The target was 6-carboxy-5,6,7,8-tetrahydropterin synthase from Microvirga ossetica.

Target sequence: MKTYCEFTFDAAHSVAPYSGLHGHTFIVKLTFGGAVDEVYGWPVNLYDVENYIKEIKGEHGSGLDHGNLDLNPAIGVASLENVTKYVWKLVKERFPGLEEVELKRGMAGSQEGCIYRGEEAARAGSLAA

Starting minibinder: LSEYQRLLLRNIVRVVKSLSPEERQLLKDAFGDDGEELLDAADRALASGSEADYAALLAAADKVQDFWAKNPLDDSAVWDIVFNMFRDPRQ

A model of the two together, with the target as the first chain:
Amino acid sequence: MKTYCEFTFDAAHSVAPYSGLHGHTFIVKLTFGGAVDEVYGWPVNLYDVENYIKEIKGEHGSGLDHGNLDLNPAIGVASLENVTKYVWKLVKERFPGLEEVELKRGMAGSQEGCIYRGEEAARAGSLAA
Amino acid sequence: LSEYQRLLLRNIVRVVKSLSPEERQLLKDAFGDDGEELLDAADRALASGSEADYAALLAAADKVQDFWAKNPLDDSAVWDIVFNMFRDPRQ
Repeated sequence: MKTYCEFTFDAAHSVAPYSGLHGHTFIVKLTFGGAVDEVYGWPVNLYDVENYIKEIKGEHGSGLDHGNLDLNPAIGVASLENVTKYVWKLVKERFPGLEEVELKRGMAGSQEGCIYRGEEAARAGSLAA
Repeated sequence: LSEYQRLLLRNIVRVVKSLSPEERQLLKDAFGDDGEELLDAADRALASGSEADYAALLAAADKVQDFWAKNPLDDSAVWDIVFNMFRDPRQ
């Protein structure tokens, strides 16, 4: 059983030397799996996920939403990939059943996205180097 | 001007043209003289279309971007205006 939800956040970042601080609406899809609850049949309680999403989005720029990603040292360089890994880390720490984060930006026909499924891909790439 | 810079400056002009007097005042309150310079430079670039006025707009935009990079904006209305001005122009 796979269960997913989506959320959005508006954030700013820069990509030196190509641009100064600019904004995107990011679309995040979280996919959960693993063992299901015997009563509700779900692999994750989406009510708990929704509450946690509110926490990581924050208020008045205190989190992801209305924030400047360049000011978050846990992200490092705020590339599409590093932001995706950061969202993975936050959600995976709270919900071990997280299997995939998809982060997208842009409009229909020009969207760019990153799909991350955890440390195994990063470890495999390091061993191949 | 790069292609990106040209698109960005055109987007700034578009957003400034759409701002109400109240929204213009919010920018002035948040950014002070840098906000007023940005608004004036955008108005001039819209009116003239000249390369000199767009160069002045780029310089004014750089100051606002530098302030924003160093200072979180707590007011959602101000944040939304600035975000829309500096949204990726390829969107």

All structures and outcomes described here were computed by a model and were not checked by experiment.

The first design made A69S and D88T in the starting binder. Ala69 had rested against the target's Leu21, while loop residue Asp88 lay against target His22 and His24 and shared a backbone hydrogen bond with Gly23. The calculation disfavored the pair, and the starting binder remained the parent. The model could not place this variant reliably, so its contacts offered no explanation.

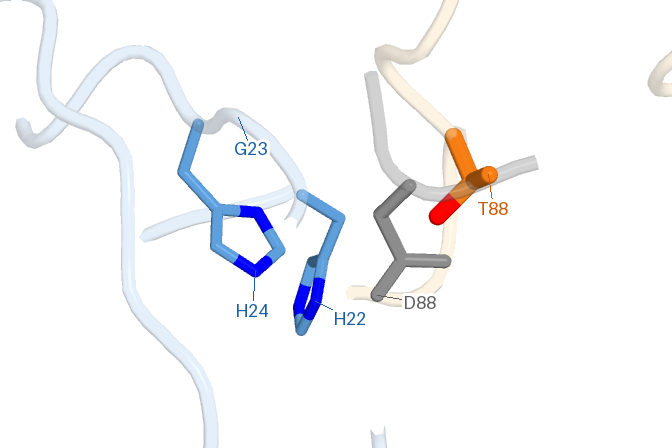
D88T near target His22, Gly23 and His24, with the old side chain in gray, the new one in orange and target residues in blue. Only one of the repeated predictions is pictured each time, with dashes for its possible hydrogen bonds; the text counts only contacts that most of the models share.

Next came L38V and S76Y. Leu38, in the third helix, had no consistent contact with the target, and Ser76, in the fifth, only grazed target His60 and His66. These mutations were predicted to improve binding and were carried forward. Tyr76 lay against both histidines and hydrogen-bonded to the His60 backbone, and the backbone of binder Asp74 gained a bond to His60. Val38 stayed out of the interface, so the likelier cause was tyrosine's ring covering a loop that serine could hardly reach.

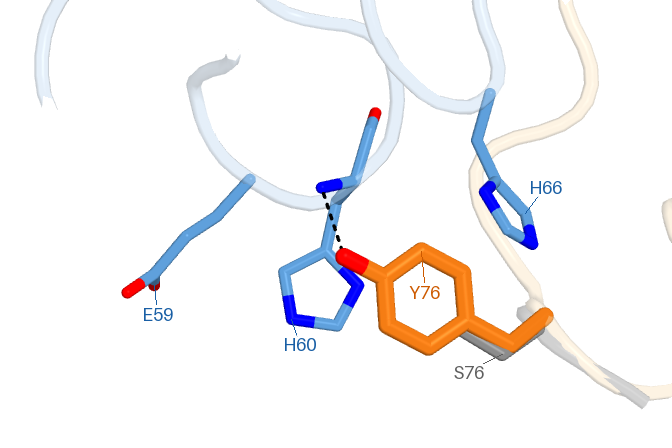
S76Y beside target Glu59, His60 and His66.

D80E and R87L changed two polar binder residues: Asp80 had hydrogen-bonded to target His66, and Arg87 to target Thr25. The calculation preferred the parent. Glu80 kept the His66 bond, but Leu87, whose side chain cannot hydrogen-bond, merely brushed target Gly23. The link from binder Asp74 to target His60 also disappeared. Those lost bonds may have accounted for the setback.

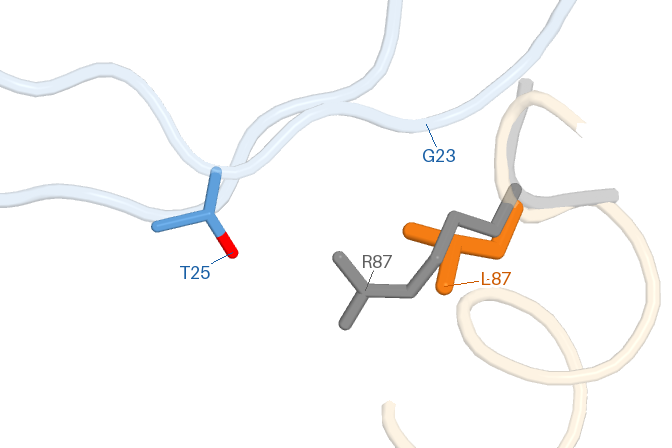
R87L with target Gly23 and Thr25.

Another design combined Q65W with D80A. Gln65, in the binder's fourth helix, had hydrogen-bonded to the backbone of target Leu21, and Asp80 to target His66. Predicted binding was greatly impaired, and the parent stayed. No dependable arrangement of the complex emerged. Alanine lacks a polar group and tryptophan is much bulkier than glutamine, so both bonds may have been disrupted.

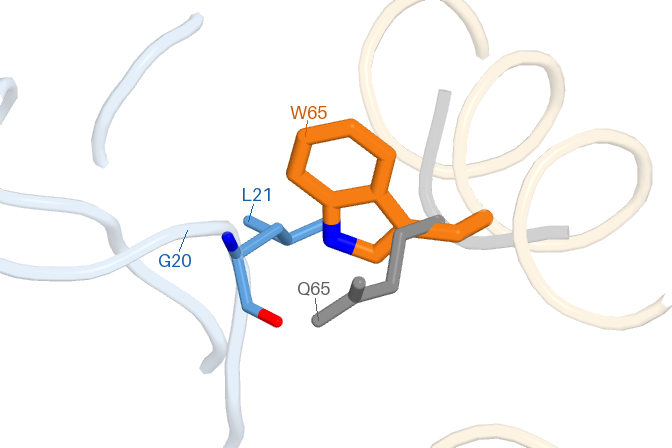
Q65W next to target Gly20 and Leu21.

L8F altered a first-helix residue outside the interface, and D74K a loop residue whose backbone bonded to target His60. Favored by the calculation, this design became the parent. Phe8 made no lasting target contact and Lys74 kept the same bond, as a backbone interaction allows. The contacts did not explain the gain.

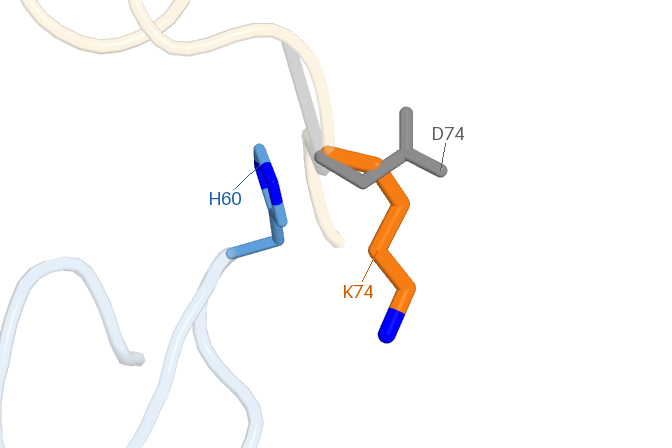
D74K alongside target His60.

Y4R and Q91M followed, at opposite ends of the binder. Tyr4 had lightly touched target His22. By now Gln91 lay against target His24 and hydrogen-bonded both to it and to the Gly106 backbone. The mutations were predicted to impair binding and were dropped. Arg4 lost touch with the target, and Met91 only skimmed target His24, Gly106, Met107 and Ser110. Methionine seemed to give up glutamine's bonds without gaining close packing in return.

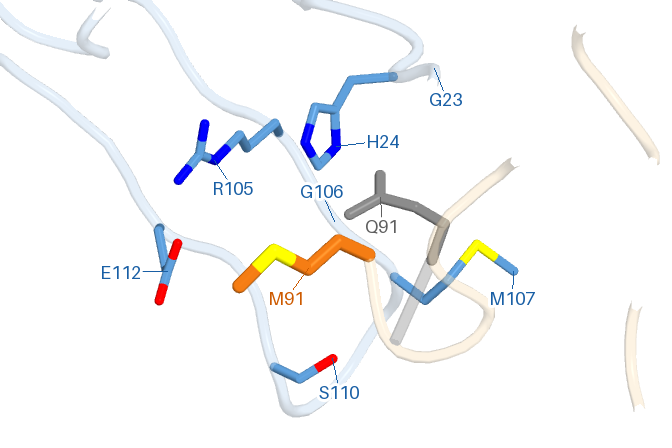
Q91M among target residues including His24, Arg105, Gly106 and Glu112.

In the fifth helix, Y76Q and F86N replaced two aromatic residues. Tyr76 had covered target His60 and His66 and bonded to the His60 backbone, while Phe86 shared a backbone hydrogen bond with target Gly23. The calculation strongly disfavored this design, leaving the parent in place. Asn86 preserved the backbone bond, but Gln76 retained only the His66 contact, and binder Gln65 lost its bond to target Leu21. Losing tyrosine's hold on His60 was a plausible cause.

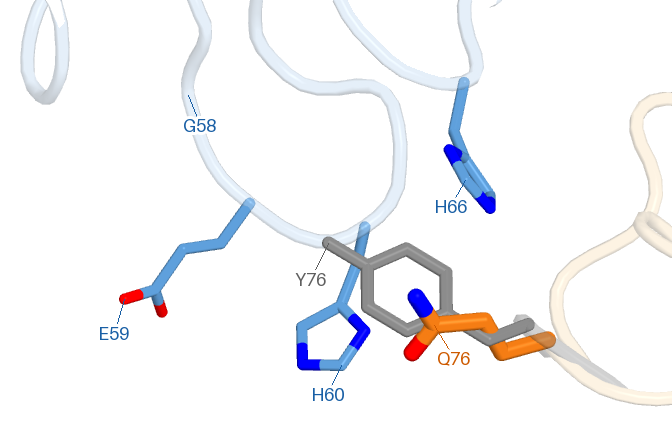
Y76Q near target Gly58, Glu59, His60 and His66.

The next design carried F83I and R90Y. Phe83 had lain across target Asp10, Gly23 and His24, and Arg90 had faint contacts with target Gly106, Met107, Ser110 and Glu112. A large loss of binding was predicted, so neither was kept. Ile83 reached only Gly23, and Tyr90 just grazed Ser110. Binder Ala69 left target Leu21, Gln91 traded its bond to target His24 for one to Glu112, and Asp80 came near the like-charged target Asp10. A new bond from binder Asp88 to target His22 did not compensate. Isoleucine probably could not span the surface that the flat ring had covered.

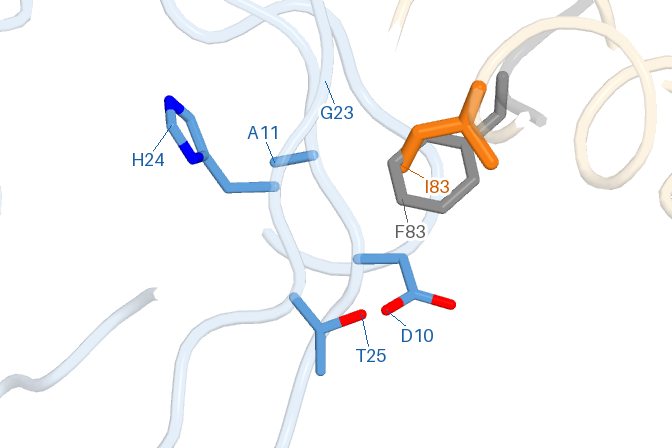
F83I with target Asp10, Ala11, Gly23, His24 and Thr25.

Y76W and R90H revisited the binder tyrosine on target His60 and His66 and the arginine loosely touching the region around target Gly106. The design was disfavored by the calculation and set aside. His90 remained peripheral. Trp76 still lay against both histidines, but neither it nor binder Lys74 bonded to His60. A large ring alone was apparently insufficient, which suggested a role for tyrosine's hydroxyl.

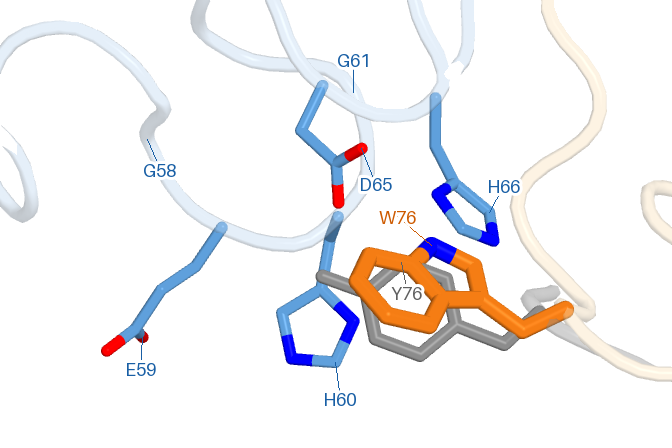
Y76W among target residues including His60, Asp65 and His66.

P72I was then paired with Y76H. Binder loop residue Pro72 had brushed target Leu71, and Tyr76 had held the His60 backbone and both target histidines. Binding was predicted to suffer, and the parent was retained. Ile72 made no regular contact. His76 touched both histidines and hydrogen-bonded to His60, but the bond to that residue's backbone was gone, as was the one from binder Lys74. The shorter ring may have fitted less well, or removing proline may have loosened the binder's loop.

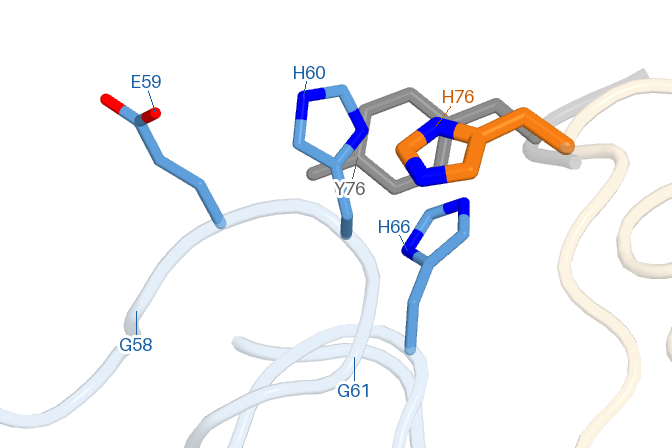
Y76H near target residues including Glu59, His60 and His66.

F86N and R90Y were also tried together, replacing the phenylalanine whose backbone bonded to target Gly23 and the arginine that skimmed target Ser110 and its neighbors. The calculation disfavored them, and the parent stood. Asn86 kept its backbone bond and Tyr90 grazed Ser110. As in the earlier R90Y design, binder Ala69 lost target Leu21 and Gln91 lost its His24 bond, hinting that Tyr90 shifted the binder. The milder penalty here suggested that Y76Q and F83I had contributed substantially to the earlier large losses.

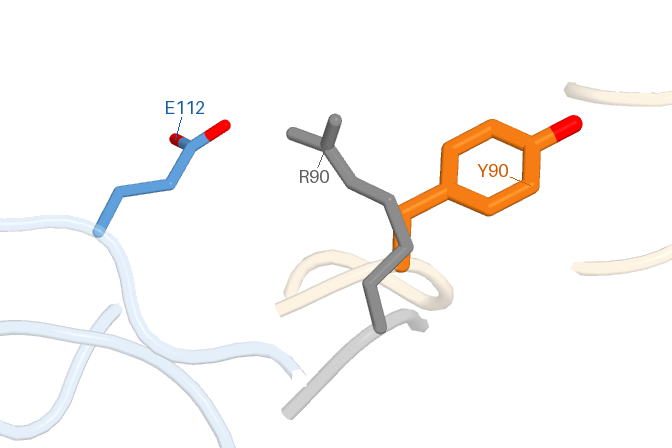
R90Y beside target Glu112.

V16A, in the first helix, and M85L, in the fifth, changed binder residues that had not engaged the target. The prediction was for improved binding, and both entered the parent. Neither new residue engaged it either. Alanine and leucine both suit helices and may have steadied the binder, but the contacts gave no reason.

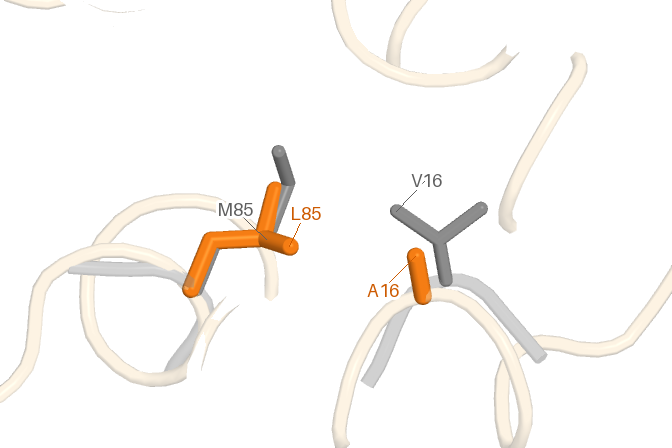
V16A and M85L, with no target residue near enough to draw.

A30E and A61S replaced alanines in the second and fourth helices, both without sustained target contact. These were predicted to impair binding and were discarded. Glu30 and Ser61 also stayed off the target, so any cost may have arisen within the binder's fold.

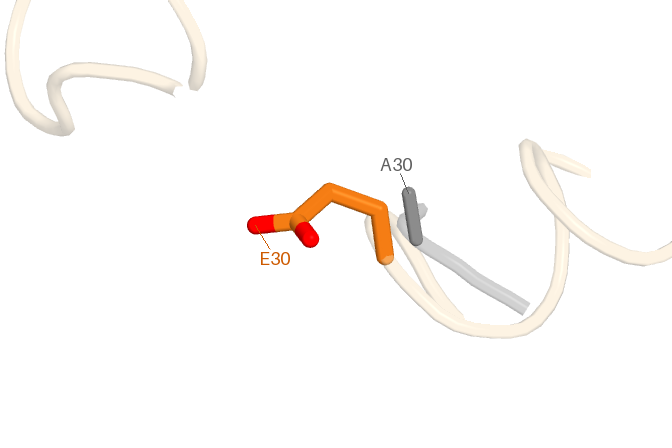
A30E, with no target residue within drawing range.

A30E appeared again with K17R, in the first helix, where Lys17 likewise had no persistent target contact. The calculation disfavored the combination, and the parent was unchanged. Neither new side chain joined the interface, though binder Lys74 lost its bond to target His60. Glu30, common to both designs, was a suspect but was never tested alone.

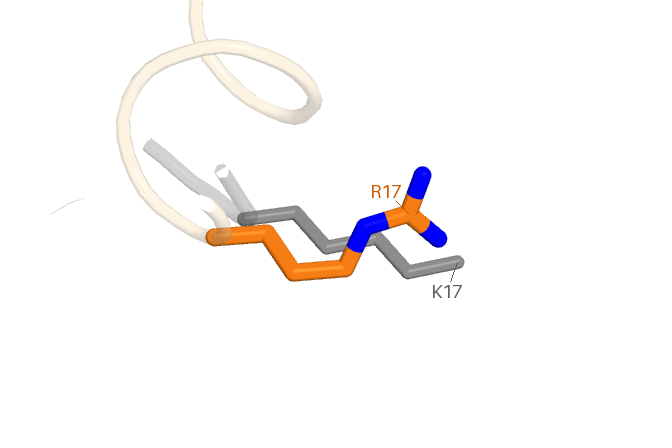
K17R, with no target residue close enough to show.

W68M and D88N came next. Trp68, in the fourth helix, had pressed against target Ala12 and Leu21, and Asp88 had sat against target His22 and His24 with a backbone bond to Gly23. Predicted binding fell sharply, and the parent was kept. The model found no trustworthy placement for the binder. Loss of the broad tryptophan ring or of aspartate's charge beside the histidines could have been responsible.

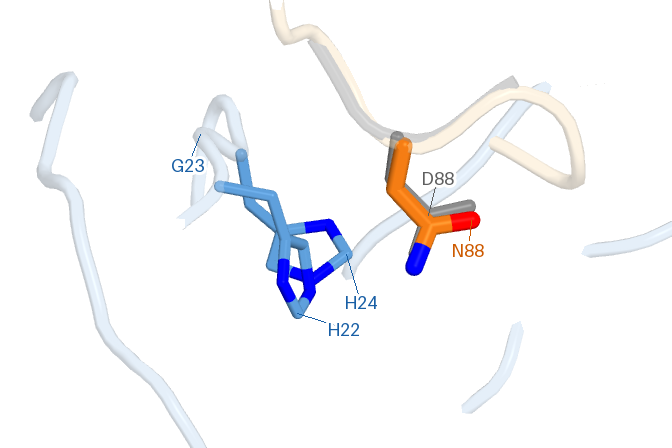
D88N at target His22, Gly23 and His24.

L73I and Q91L changed two binder loop residues. Leu73 had grazed target His60, and Gln91 had hydrogen-bonded to target His24 and the Gly106 backbone. The calculation favored the design, which became the parent. Ile73 made no consistent contact. Leu91 used its backbone to bond to His24 and Gly106, while nestling against target Arg105, Gly106 and Glu112. Binder Arg90 also no longer sat near the like-charged Arg105. Unlike methionine, leucine seemed to preserve the hydrogen bonding while adding close packing.

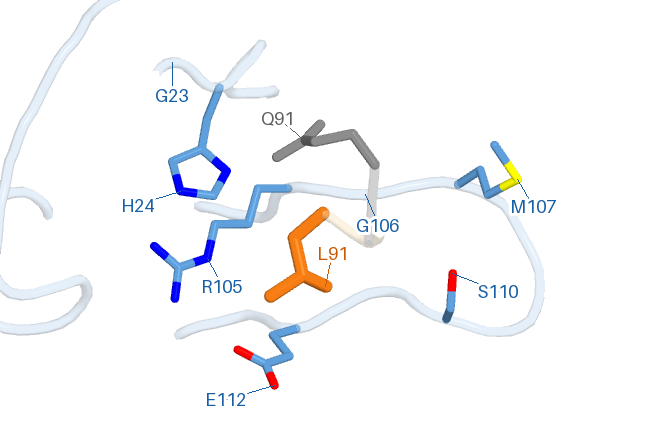
Q91L among target residues including His24, Arg105, Gly106 and Glu112.

Q65R and L91F replaced the glutamine bonded to the backbone of target Leu21 and the leucine lying against target Arg105, Gly106 and Glu112. Predicted binding was essentially unchanged, so the parent stayed. Arg65 made the same bond, and Phe91 kept the backbone bonds while resting on target Arg105, Ser110, Gln111 and Glu112. Both replacements appeared able to do the old jobs.

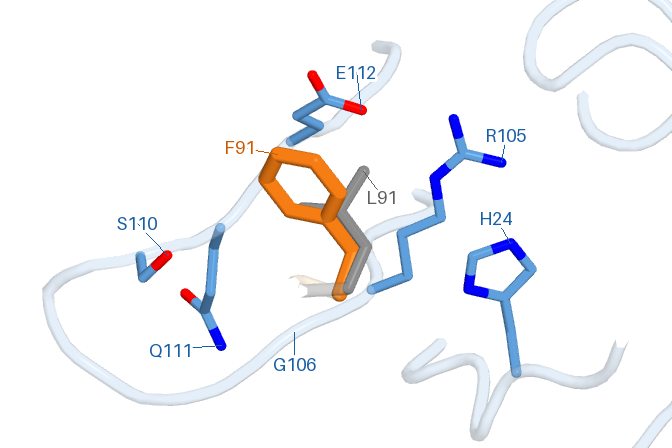
L91F with target His24, Arg105, Gly106, Ser110, Gln111 and Glu112.

The best design thus carried L8F, V16A, L38V, L73I, D74K, S76Y, M85L and Q91L. It was strongly favored over the starting binder by the calculation, and its interface was modelled with confidence.

Final minibinder: LSEYQRLFLRNIVRVAKSLSPEERQLLKDAFGDDGEEVLDAADRALASGSEADYAALLAAADKVQDFWAKNPIKDYAVWDIVFNLFRDPRL

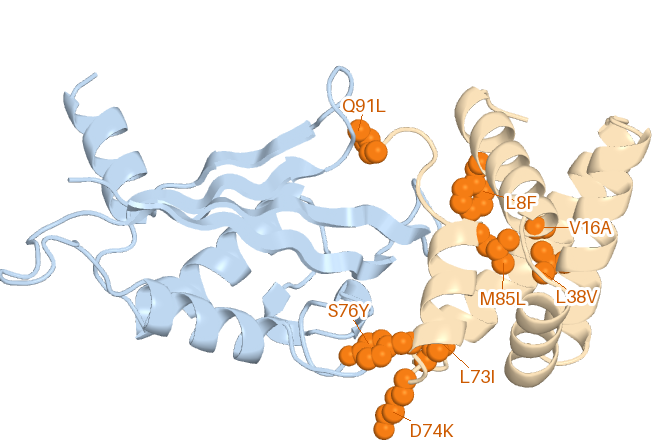
The final complex, with the target in pale blue, the binder in pale orange and side chains that differ from the start as orange spheres.

Because mutations came in pairs, the lessons for single positions remained inferences. The predictions favored tyrosine at binder position 76, covering target His60 and His66 and bonding to the His60 backbone, supported by the backbone of residue 74. They also favored keeping the broad rings of Trp68 on target Ala12 and Leu21, and Phe83 on target Asp10, Gly23 and His24. Trp79, never mutated, covered target Asp10, Ala11 and His66.

Around these rings, the favored binder had glutamine or arginine at 65 to bond to the backbone of target Leu21, a small Ala69 against that leucine, Asp80 bonded to target His66, Arg87 bonded to target Thr25, and Asp88 beside target His22 and His24. Backbone bonds tied binder residues 86 and 88 to target Gly23, Arg90 to Ser110, and residue 91 to His24 and Gly106, with leucine or phenylalanine at 91 packing against target Arg105 and Glu112. The predictions argued against shrinking the interface aromatics, removing polar bonding partners, and placing a ring at 90 or methionine at 91. Positions away from the target also shifted predicted binding in both directions, so they could not be treated as free to change.